Nanobody design against a Bacillota tetraphosphatase

The target is bis(5'-nucleosyl)-tetraphosphatase (symmetrical) from Bacillota: MNLETLSRKLSQTLSPPRFQHSLRVMNFARELARHYQIPEEPVAVAALMHDVAREKDGPEMLALASSYQIPILPLDKKAPVLLHGQVGAELLKREWAITAEPVLEAVAYHVTGAPKLGIVGELTIIADFAEPARQFFAAQVARELAFRNRLAALKYIYTQKIRYILDAGFLLHPLTLEARNMLLLNESGEE

The starting nanobody, numbered sequentially along the chain: EVQLVESGGGLVQPGGSLRLSCAASGFTLEYYLLSWVRQAPGKGLEWVSYINPDGSTTNYADSVKGRFTISRDNSKNTLYLQMNSLRAEDTASYYCARSAYYDPFDVVWGQGTLVTVSS

This is the structural model for those sequences.
């Protein structure tokens, strides 16, 4: 299924504001892919489709995760929206004929991050946080970092998310912590 | 359709009390961070308070601390703001807002309800 067909079907699945966000994320992610000289299509598909399950409500999200045999952690029961990446990846495989593993990985982990994430996933996270309509200061910083050093952009994004989570009194997903720690461990020797 | 609708605003004398309500429709309230934000006439937005999904964490701006109480009833899909000891500077349009658990910038806003504190 090509990008035009995916986009048309997605516009009928998501609310107009969520669909427009998805288009902006896709366009920014394609710009990043060109900058880093990687194939655009996997990044464009992952970015376009990253929120395919985002608008499912809590009970439906939990039911889908269970039927897809996705592990449901205690914090997922308190915040089912945390599952929309993994549920979305299964939806893409089952209902959208999207089976490319880098795309599925990027969608599955765009919410929490992951310690071993490929460049498609990295650029999807960056584009989701920093697409041009996002005008808050942290998005502007991440957007500038994205074109200089994508791993610095990711570290900044994970740090901002963790600060928000802690300040709000939310539970912190283990993968988000592991993702940031892995970036810091891999920076060993940076001078 | 995802909506937040505020009610309970009105005219009140200094020292009085009001209780604002925010009714949610088109989504299940219990999974979201909820906030009150106000805008005094001719001024910018001022954050007032937030409450996490199960209500175990609340926070208040210094200007309202001790006078205002945020609460939620997830079974009624409703957010509340109890405002006591109202002052003239509390005059504003009050908006409720819904923020995503992991994305503080994915916000849905209500329409606002006007609170006027004057003798």
């Amino acid at each position: 299924m090509n990008l035009e067909t995916l986009s048309r079907k997605l516009s009928q699945t998501l609310s107009p504001p969520r669909f427009q966000h998805s288009l902006r994320v896709m366009n920014f992610a394609r710009e990043l892919a060109r900058h880093y000289q990687i194939p655009e299509e996997p990044v464009a598909v992952a970015a376009l489709m990253h929120d395919v399950a985002r608008e499912k409500d809590g009970p439906e999200m939990l039911a889908l995760a269970s039927s897809y045999q996705i592990p449901i952690l205690p914090l997922d029961k308190k915040a089912p929206v945390l599952l929309h990446g993994q549920v979305g990846a299964e939806l893409l495989k089952r209902e959208w004929a999207i089976t490319a593993e880098p795309v599925l990985e990027a969608v599955a982990y765009h919410v929490t991050g992951a310690p071993k994430l490929g460049i498609v996933g990295e650029l999807t996270i960056i584009a989701d946080f920093a697409e041009p309509a996002r005008q808050f200061f942290a998005a502007q910083v991440a957007r500038e970092l994205a074109f200089r050093n994508r791993l610095a952009a990711l570290k900044y994004i994970y740090t901002q998310k963790i600060r928000y989570i802690l300040d709000a009194g939310f539970l912190l997903h283990p993968l988000t912590l592991e993702a940031r720690n892995m970036l810091l461990l891999n920076e060993s020797g940076e001078e | 359709e995802v909506q937040l609708v505020e009610s309970g605003g009105g005219l009140v004398q200094p020292g009085g009390s009001l209780r604002l309500s925010c009714a949610a429709s088109g989504f299940t309230l219990e999974y979201y961070l909820l906030s009150w934000v106000r805008q005094a006439p001719g001024k910018g937005l001022e954050w007032v308070s937030y409450i996490n999904p199960d209500g175990s964490t609340t926070n208040y701006a210094d200007s309202v601390k001790g006078r205002f109480t945020i609460s939620r009833d997830n079974s009624k899909n409703t957010l509340y703001l109890q405002m006591n000891s109202l002052r003239a500077e509390d005059t504003a349009s009050y908006y409720c807002a819904r923020s995503a658990y992991y994305d503080p910038f994915d916000v849905v806003w209500g329409q606002g309800t006007l609170v006027t504190v004057s003798s």

Every structure and binding outcome here is computed rather than measured.

1. The first candidate is Y31F+L33I+Y101F. In CDR1, Y31 rests against the target's G58, K78 and P80, and L33 against Y164 and F170. In CDR3, Y101 contacts target residues A79, L82 and F170 and hydrogen-bonds to the L171 backbone. With these replacements, predicted binding is impaired, so the starting design remains the current lead. F31 trades K78 for P59, I33 loses Y164, and F101 has no hydroxyl for L171. The binder's A100 also loses its backbone bond to Y164. The missing hydrogen bonds may explain the decline.

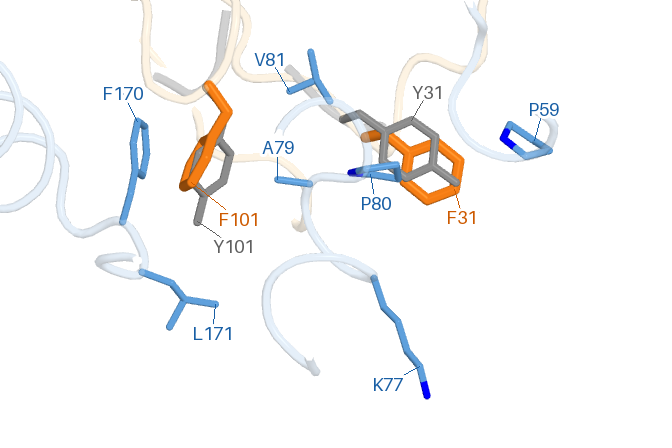
Y101→F and Y31→F near target residues P59, P80, F170 and L171, with old side chains gray, new ones orange and the target blue. These views use one predicted model apiece and draw its polar contacts as dashes; the text follows the consensus of the predictions, so the two can differ.

2. Next comes D54→A+F105→W. The binder's D54, in CDR2, has no stable contact, while F105 in CDR3 leans on the target's F136. This form is predicted to perform on a par with the current lead and is not kept. A54 stays out of contact, and the larger W105 also reaches the target's F129, apparently to little benefit.

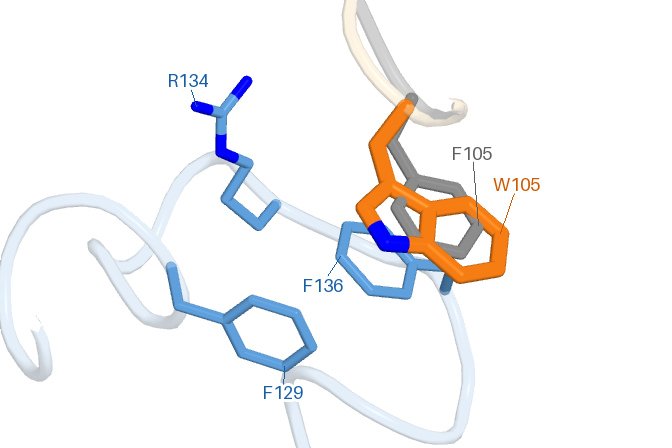
F105→W beside target residues F129, R134 and F136.

3. Y101→Q+D103→S+V107→I alters CDR3, where Y101 bonds to the target's L171, D103 forms a salt bridge with its R134, and V107 makes no lasting contact. Binding holds steady in the model, and the lead stands. Q101 preserves the tyrosine's contacts, S103 only grazes the target's R54, and I107 stays clear. This suggests that neither the ring at 101 nor the R134 bridge is essential.

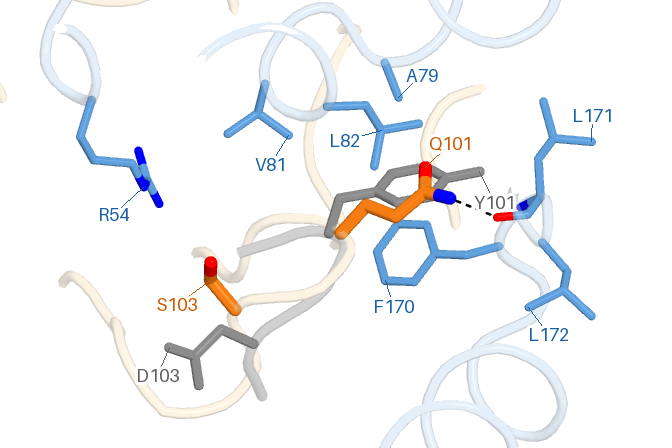
Y101→Q and D103→S with target residues R54, F170 and L171.

4. In L33→I+A100→I, the old leucine touches the target's Y164 and F170, and the alanine bonds to Y164 through its backbone. The pair has no clear predicted effect and is set aside. I33 keeps both aromatic neighbors, while I100 gives up the bond and lies against the target's R54 and V81. New packing may offset the lost bond.

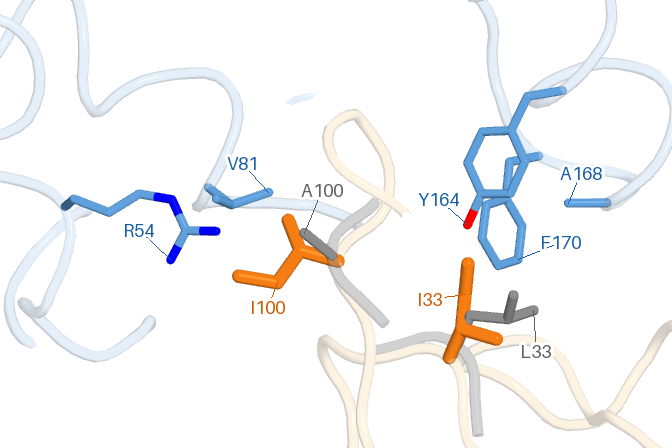
L33→I and A100→I among target residues R54, V81, Y164 and F170.

5. A100→S+Y101→Q+F105→H changes binder residues that meet the target's Y164, its patch around F170 and L171, and its F136, respectively. The variant is expected to bind more strongly and becomes the current lead. S100 keeps the backbone bond to Y164 and adds a hydrogen bond to the target's R54. Q101 retains F170 and L171 but releases A79 and L82, and H105 stays on F136. A small hydroxyl suits an arginine neighbor, making serine a plausible contributor, though its effect is not isolated.

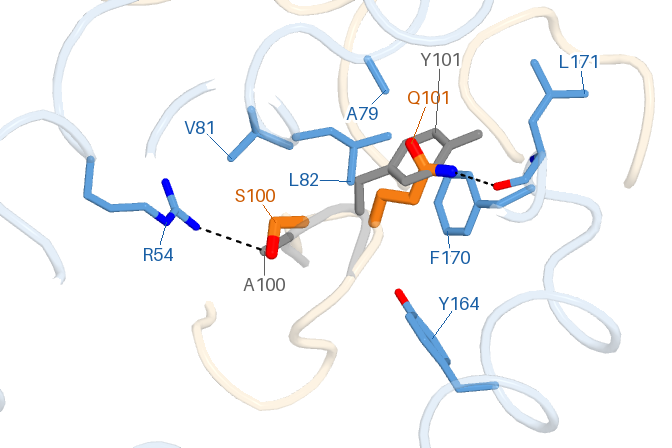
Y101→Q and A100→S with target residues R54, Y164, F170 and L171.

6. The next candidate is Q101→A+P104→E. Q101 touches the target's F170 and bonds to L171, and P104 sits against its Y164. Carrying both replacements, the binder improves in predicted binding and takes over as lead. A101 keeps only F170, and E104 still meets Y164. The binder's Y102 picks up the L171 backbone bond and packing against H173, while losing V111 and its bond to T176. Binder L33 regains Y164. Less bulk at 101 and the removal of a rigid proline may let the loop settle differently.

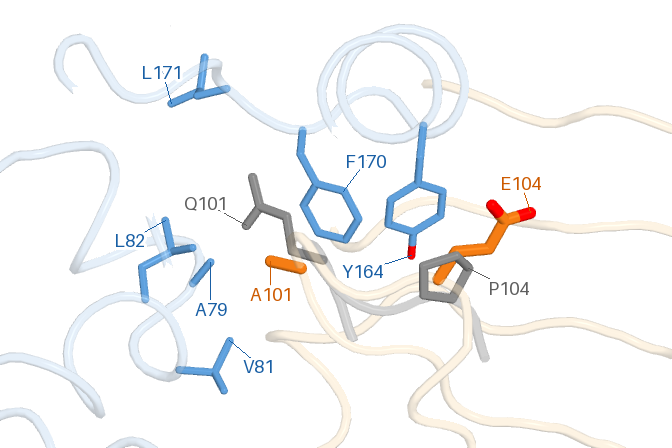
Q101→A and P104→E near target residues Y164, F170 and L171.

7. A101→E+E104→P+H105→F replaces the residues touching the target's F170, Y164 and F136, in that order. Against the target, this form is predicted to perform far worse, and the lead is retained. Those contacts survive, and F105 adds a backbone bond to the target's R134. Binder Y102 trades its L171 bond for one to T176, and L33 loses Y164. A charged glutamate beside the nonpolar F170 could be costly, but restoring the proline and phenylalanine may also matter.

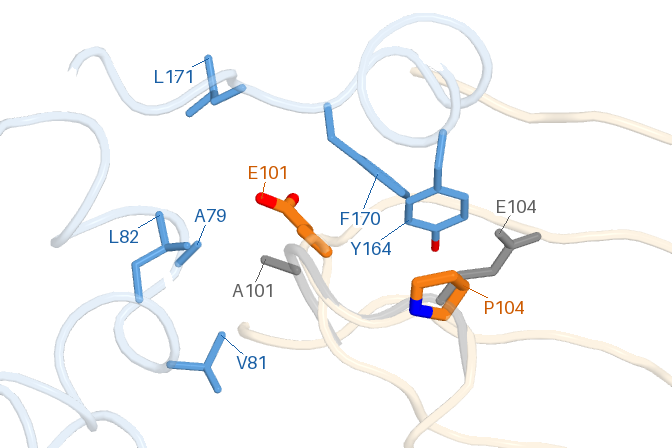
A101→E and E104→P near target residues L82, Y164 and F170.

8. In T28→I+Y31→N+R98→P, the old T28 hydrogen-bonds to the target's D57 through side chain and backbone, Y31 covers G58, K78 and P80, and R98 sits near the like-charged R54. Modelled binding drops sharply, so none is kept. The pose shifts, I28 and P98 have no stable partners, and N31 only brushes the target's F170. Binder Y50, Y102 and D103 lose polar links to D167, L171 and R134. Losing the CDR1 foothold, or constraining CDR3 with proline, probably outweighs any relief from charge repulsion.

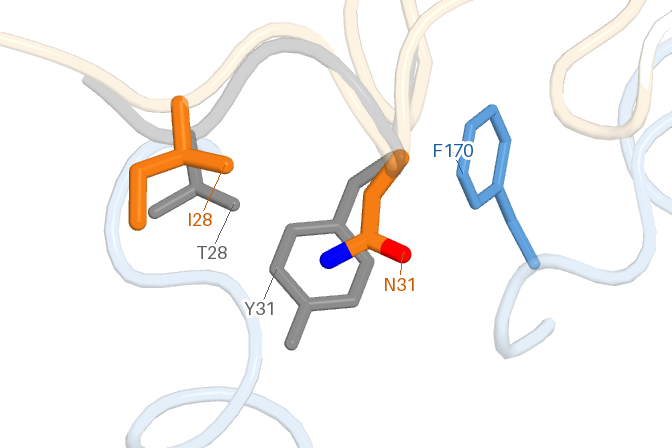
Y31→N and T28→I with target residue F170, the old binder laid onto the new pose.

9. L33→G+S99→Y changes a leucine lying against the target's Y164, A168 and F170, and a CDR3 serine that skims Y164. The predicted effect is favorable, making this the current lead. G33 and Y99 themselves touch the target only lightly. In CDR2, however, Y50 moves its hydrogen bond from the target's D167 backbone to that of A168, and N52 gains packing and a bond to the G169 backbone. Binder R98 is no longer close to R54, though Y102 loses its L171 bond. Removing the leucine may make room for CDR2 to seat more closely.

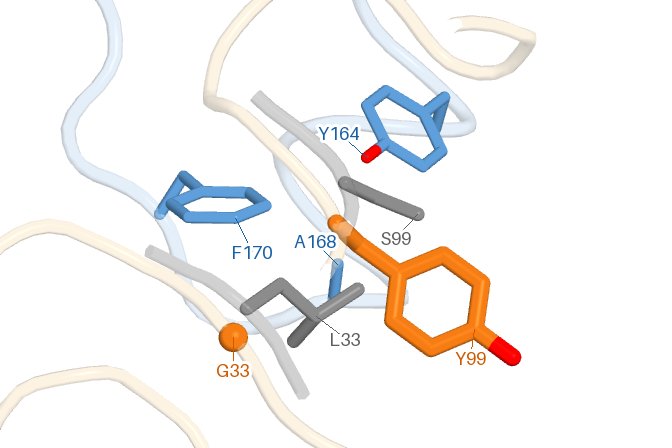
L33→G and S99→Y beside target residues Y164, A168 and F170.

10. Next is F27→S+G33→A+A101→Y. F27 lightly touches the target's D57, G33 grazes its F170, and A101 rests on that same ring. The variant is expected to bind much more weakly, and the lead stays. S27 still brushes D57, A33 presses on F170, and Y101 reaches A79, V81 and L82 and bonds to L171. Yet binder N52 loses its hold on G169. Added bulk around F170 may push CDR2 away, so more local contact need not help.

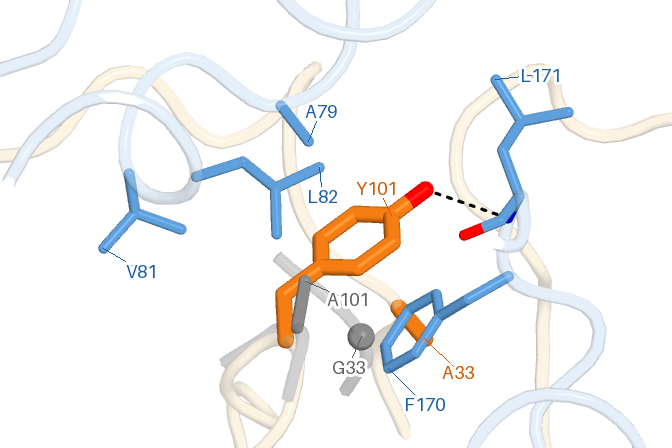
A101→Y and G33→A among target residues A79, L82, F170 and L171.

11. F27→H+A101→L+Y102→W involves the light contact with the target's D57, the contact with F170, and a deeply engaged tyrosine. Y102 nestles among target residues L82, V111, T112, I165 and T176, bonding to T176 and the H173 backbone. With these replacements, predicted binding is severely impaired, and the candidate is dropped. The pose shifts: W102 lies against Y164, I165 and F170, and L101 moves toward F129, F136, Q160 and Y164. H27 is out of contact, and binder T28 loses D57. Tryptophan may simply not fit the tyrosine's pocket.

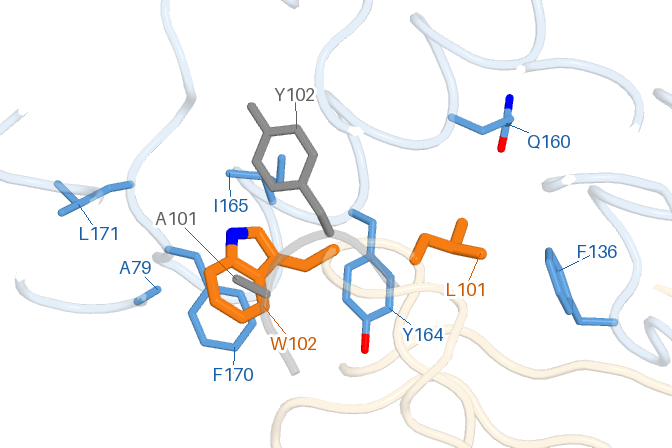
Y102→W and A101→L with target residues F136, Y164, I165 and F170.

12. Y50→V+Y102→M replaces the tyrosines that bond to the target's A168 and to its H173 and T176. This form performs worse than the current lead in the prediction and is not adopted. V50 loses contact, while M102 touches the target's V81, H84 and V111 without hydrogen bonding. Binder N52 and S100 also lose their bonds to G169 and R54. Nonpolar side chains seem poor substitutes where a ring and hydroxyl provide both packing and polar contact.

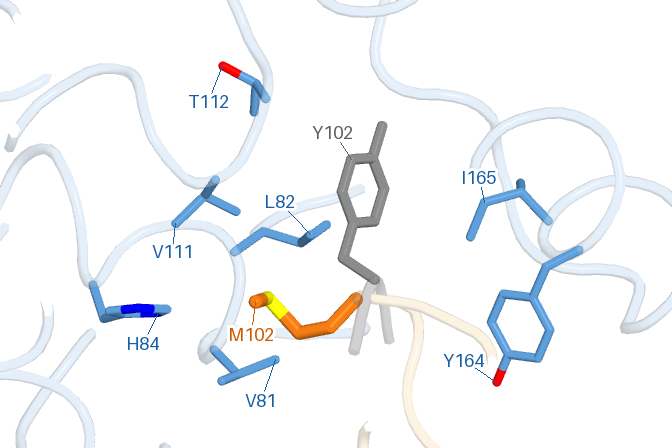
Y102→M among target residues V81, H84, V111 and I165.

13. In Y31→I+E104→W, the outgoing tyrosine covers the target's G58, K78 and P80, and the glutamate meets Y164. Modelled binding falls steeply, leaving the lead in place. No reliable pose emerges, so contacts cannot explain the result. Losing the flat ring at 31 and crowding position 104 are both possibilities.

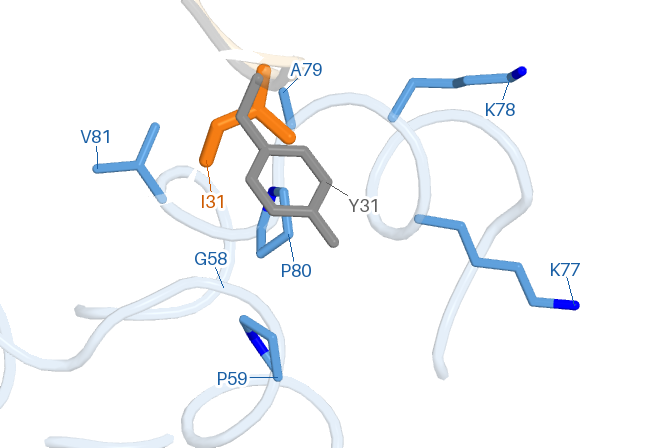
Y31→I near target residues G58, K78 and P80, the variant laid onto the earlier design's pose.

14. E104→V+D106→Y replaces the glutamate against the target's Y164 and the aspartate that forms salt bridges with its R18 and R54. The predicted effect is strongly unfavorable, and neither is kept. The model cannot place this binder with confidence. Tyrosine cannot balance the arginines' positive charge, a likely cost, although valine may contribute too.

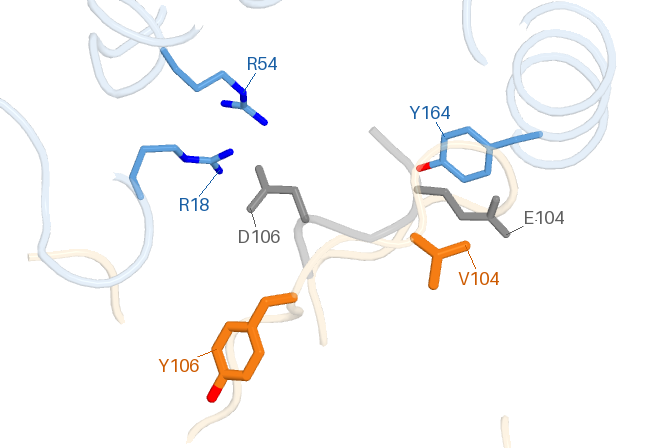
E104→V and D106→Y with target residues R18, R54 and Y164, the variant laid onto the earlier design's pose.

15. In Y50→K+A101→V, the old Y50 packs against the target's A168 and bonds to its backbone, and A101 touches F170. The variant is expected to bind far more weakly, so the lead is unchanged. K50 only skims the target's D167 and A168, and binder N52 loses its G169 bond. V101 adds A79, V81 and L82, but that packing apparently cannot make up for a loosened CDR2.

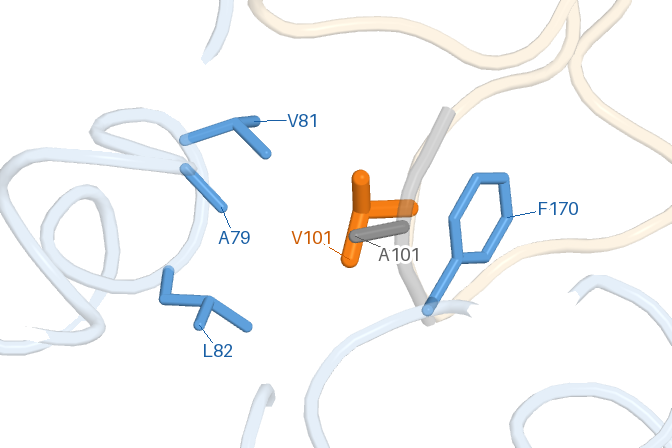
A101→V among target residues A79, V81, L82 and F170.

The best design is candidate 9, which carries L33→G+S99→Y+A100→S+Y101→A+P104→E+F105→H. It has a confidently modelled interface and is predicted to bind far better than the start.

Its sequence: EVQLVESGGGLVQPGGSLRLSCAASGFTLEYYGLSWVRQAPGKGLEWVSYINPDGSTTNYADSVKGRFTISRDNSKNTLYLQMNSLRAEDTASYYCARYSAYDEHDVVWGQGTLVTVSS

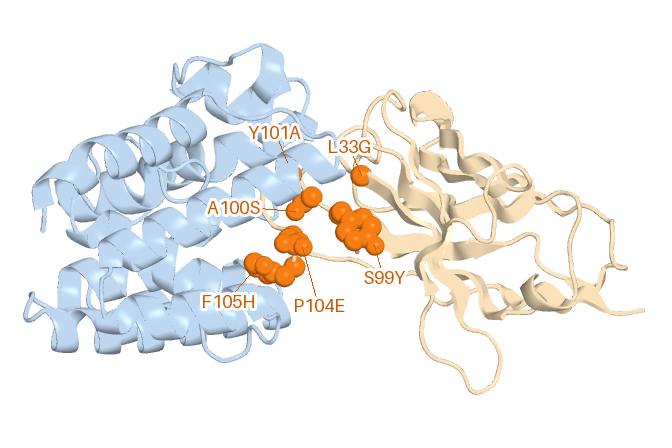
The whole final complex, with the target pale blue, the binder pale orange and side chains that differ from the start as orange spheres.

For this target, the predictions favor a CDR3 with tyrosine at 102, filling a largely nonpolar pocket and bonding to the target's H173 and T176. They favor an acidic residue at 106 facing the target's R18 and R54, and a small hydroxyl at 100 for R54. Binder E104 and H105 rest against the target's Y164 and F136. In CDR1, T28 supplies hydrogen bonds to the target's D57 and Y31 a flat ring beside P80. In CDR2, Y50 and N52 bond to the target's backbone at A168 and G169, while P53 meets F170.

Around F170, the predictions favor small residues, with glycine at binder position 33 and alanine at 101. Once the binder is seated this way, they argue against adding bulk or charge at 101, hydrophobic replacements at 104, or giving up the tyrosines at 31, 50 and 102. Because replacements always came in groups, these preferences remain inferences about individual positions.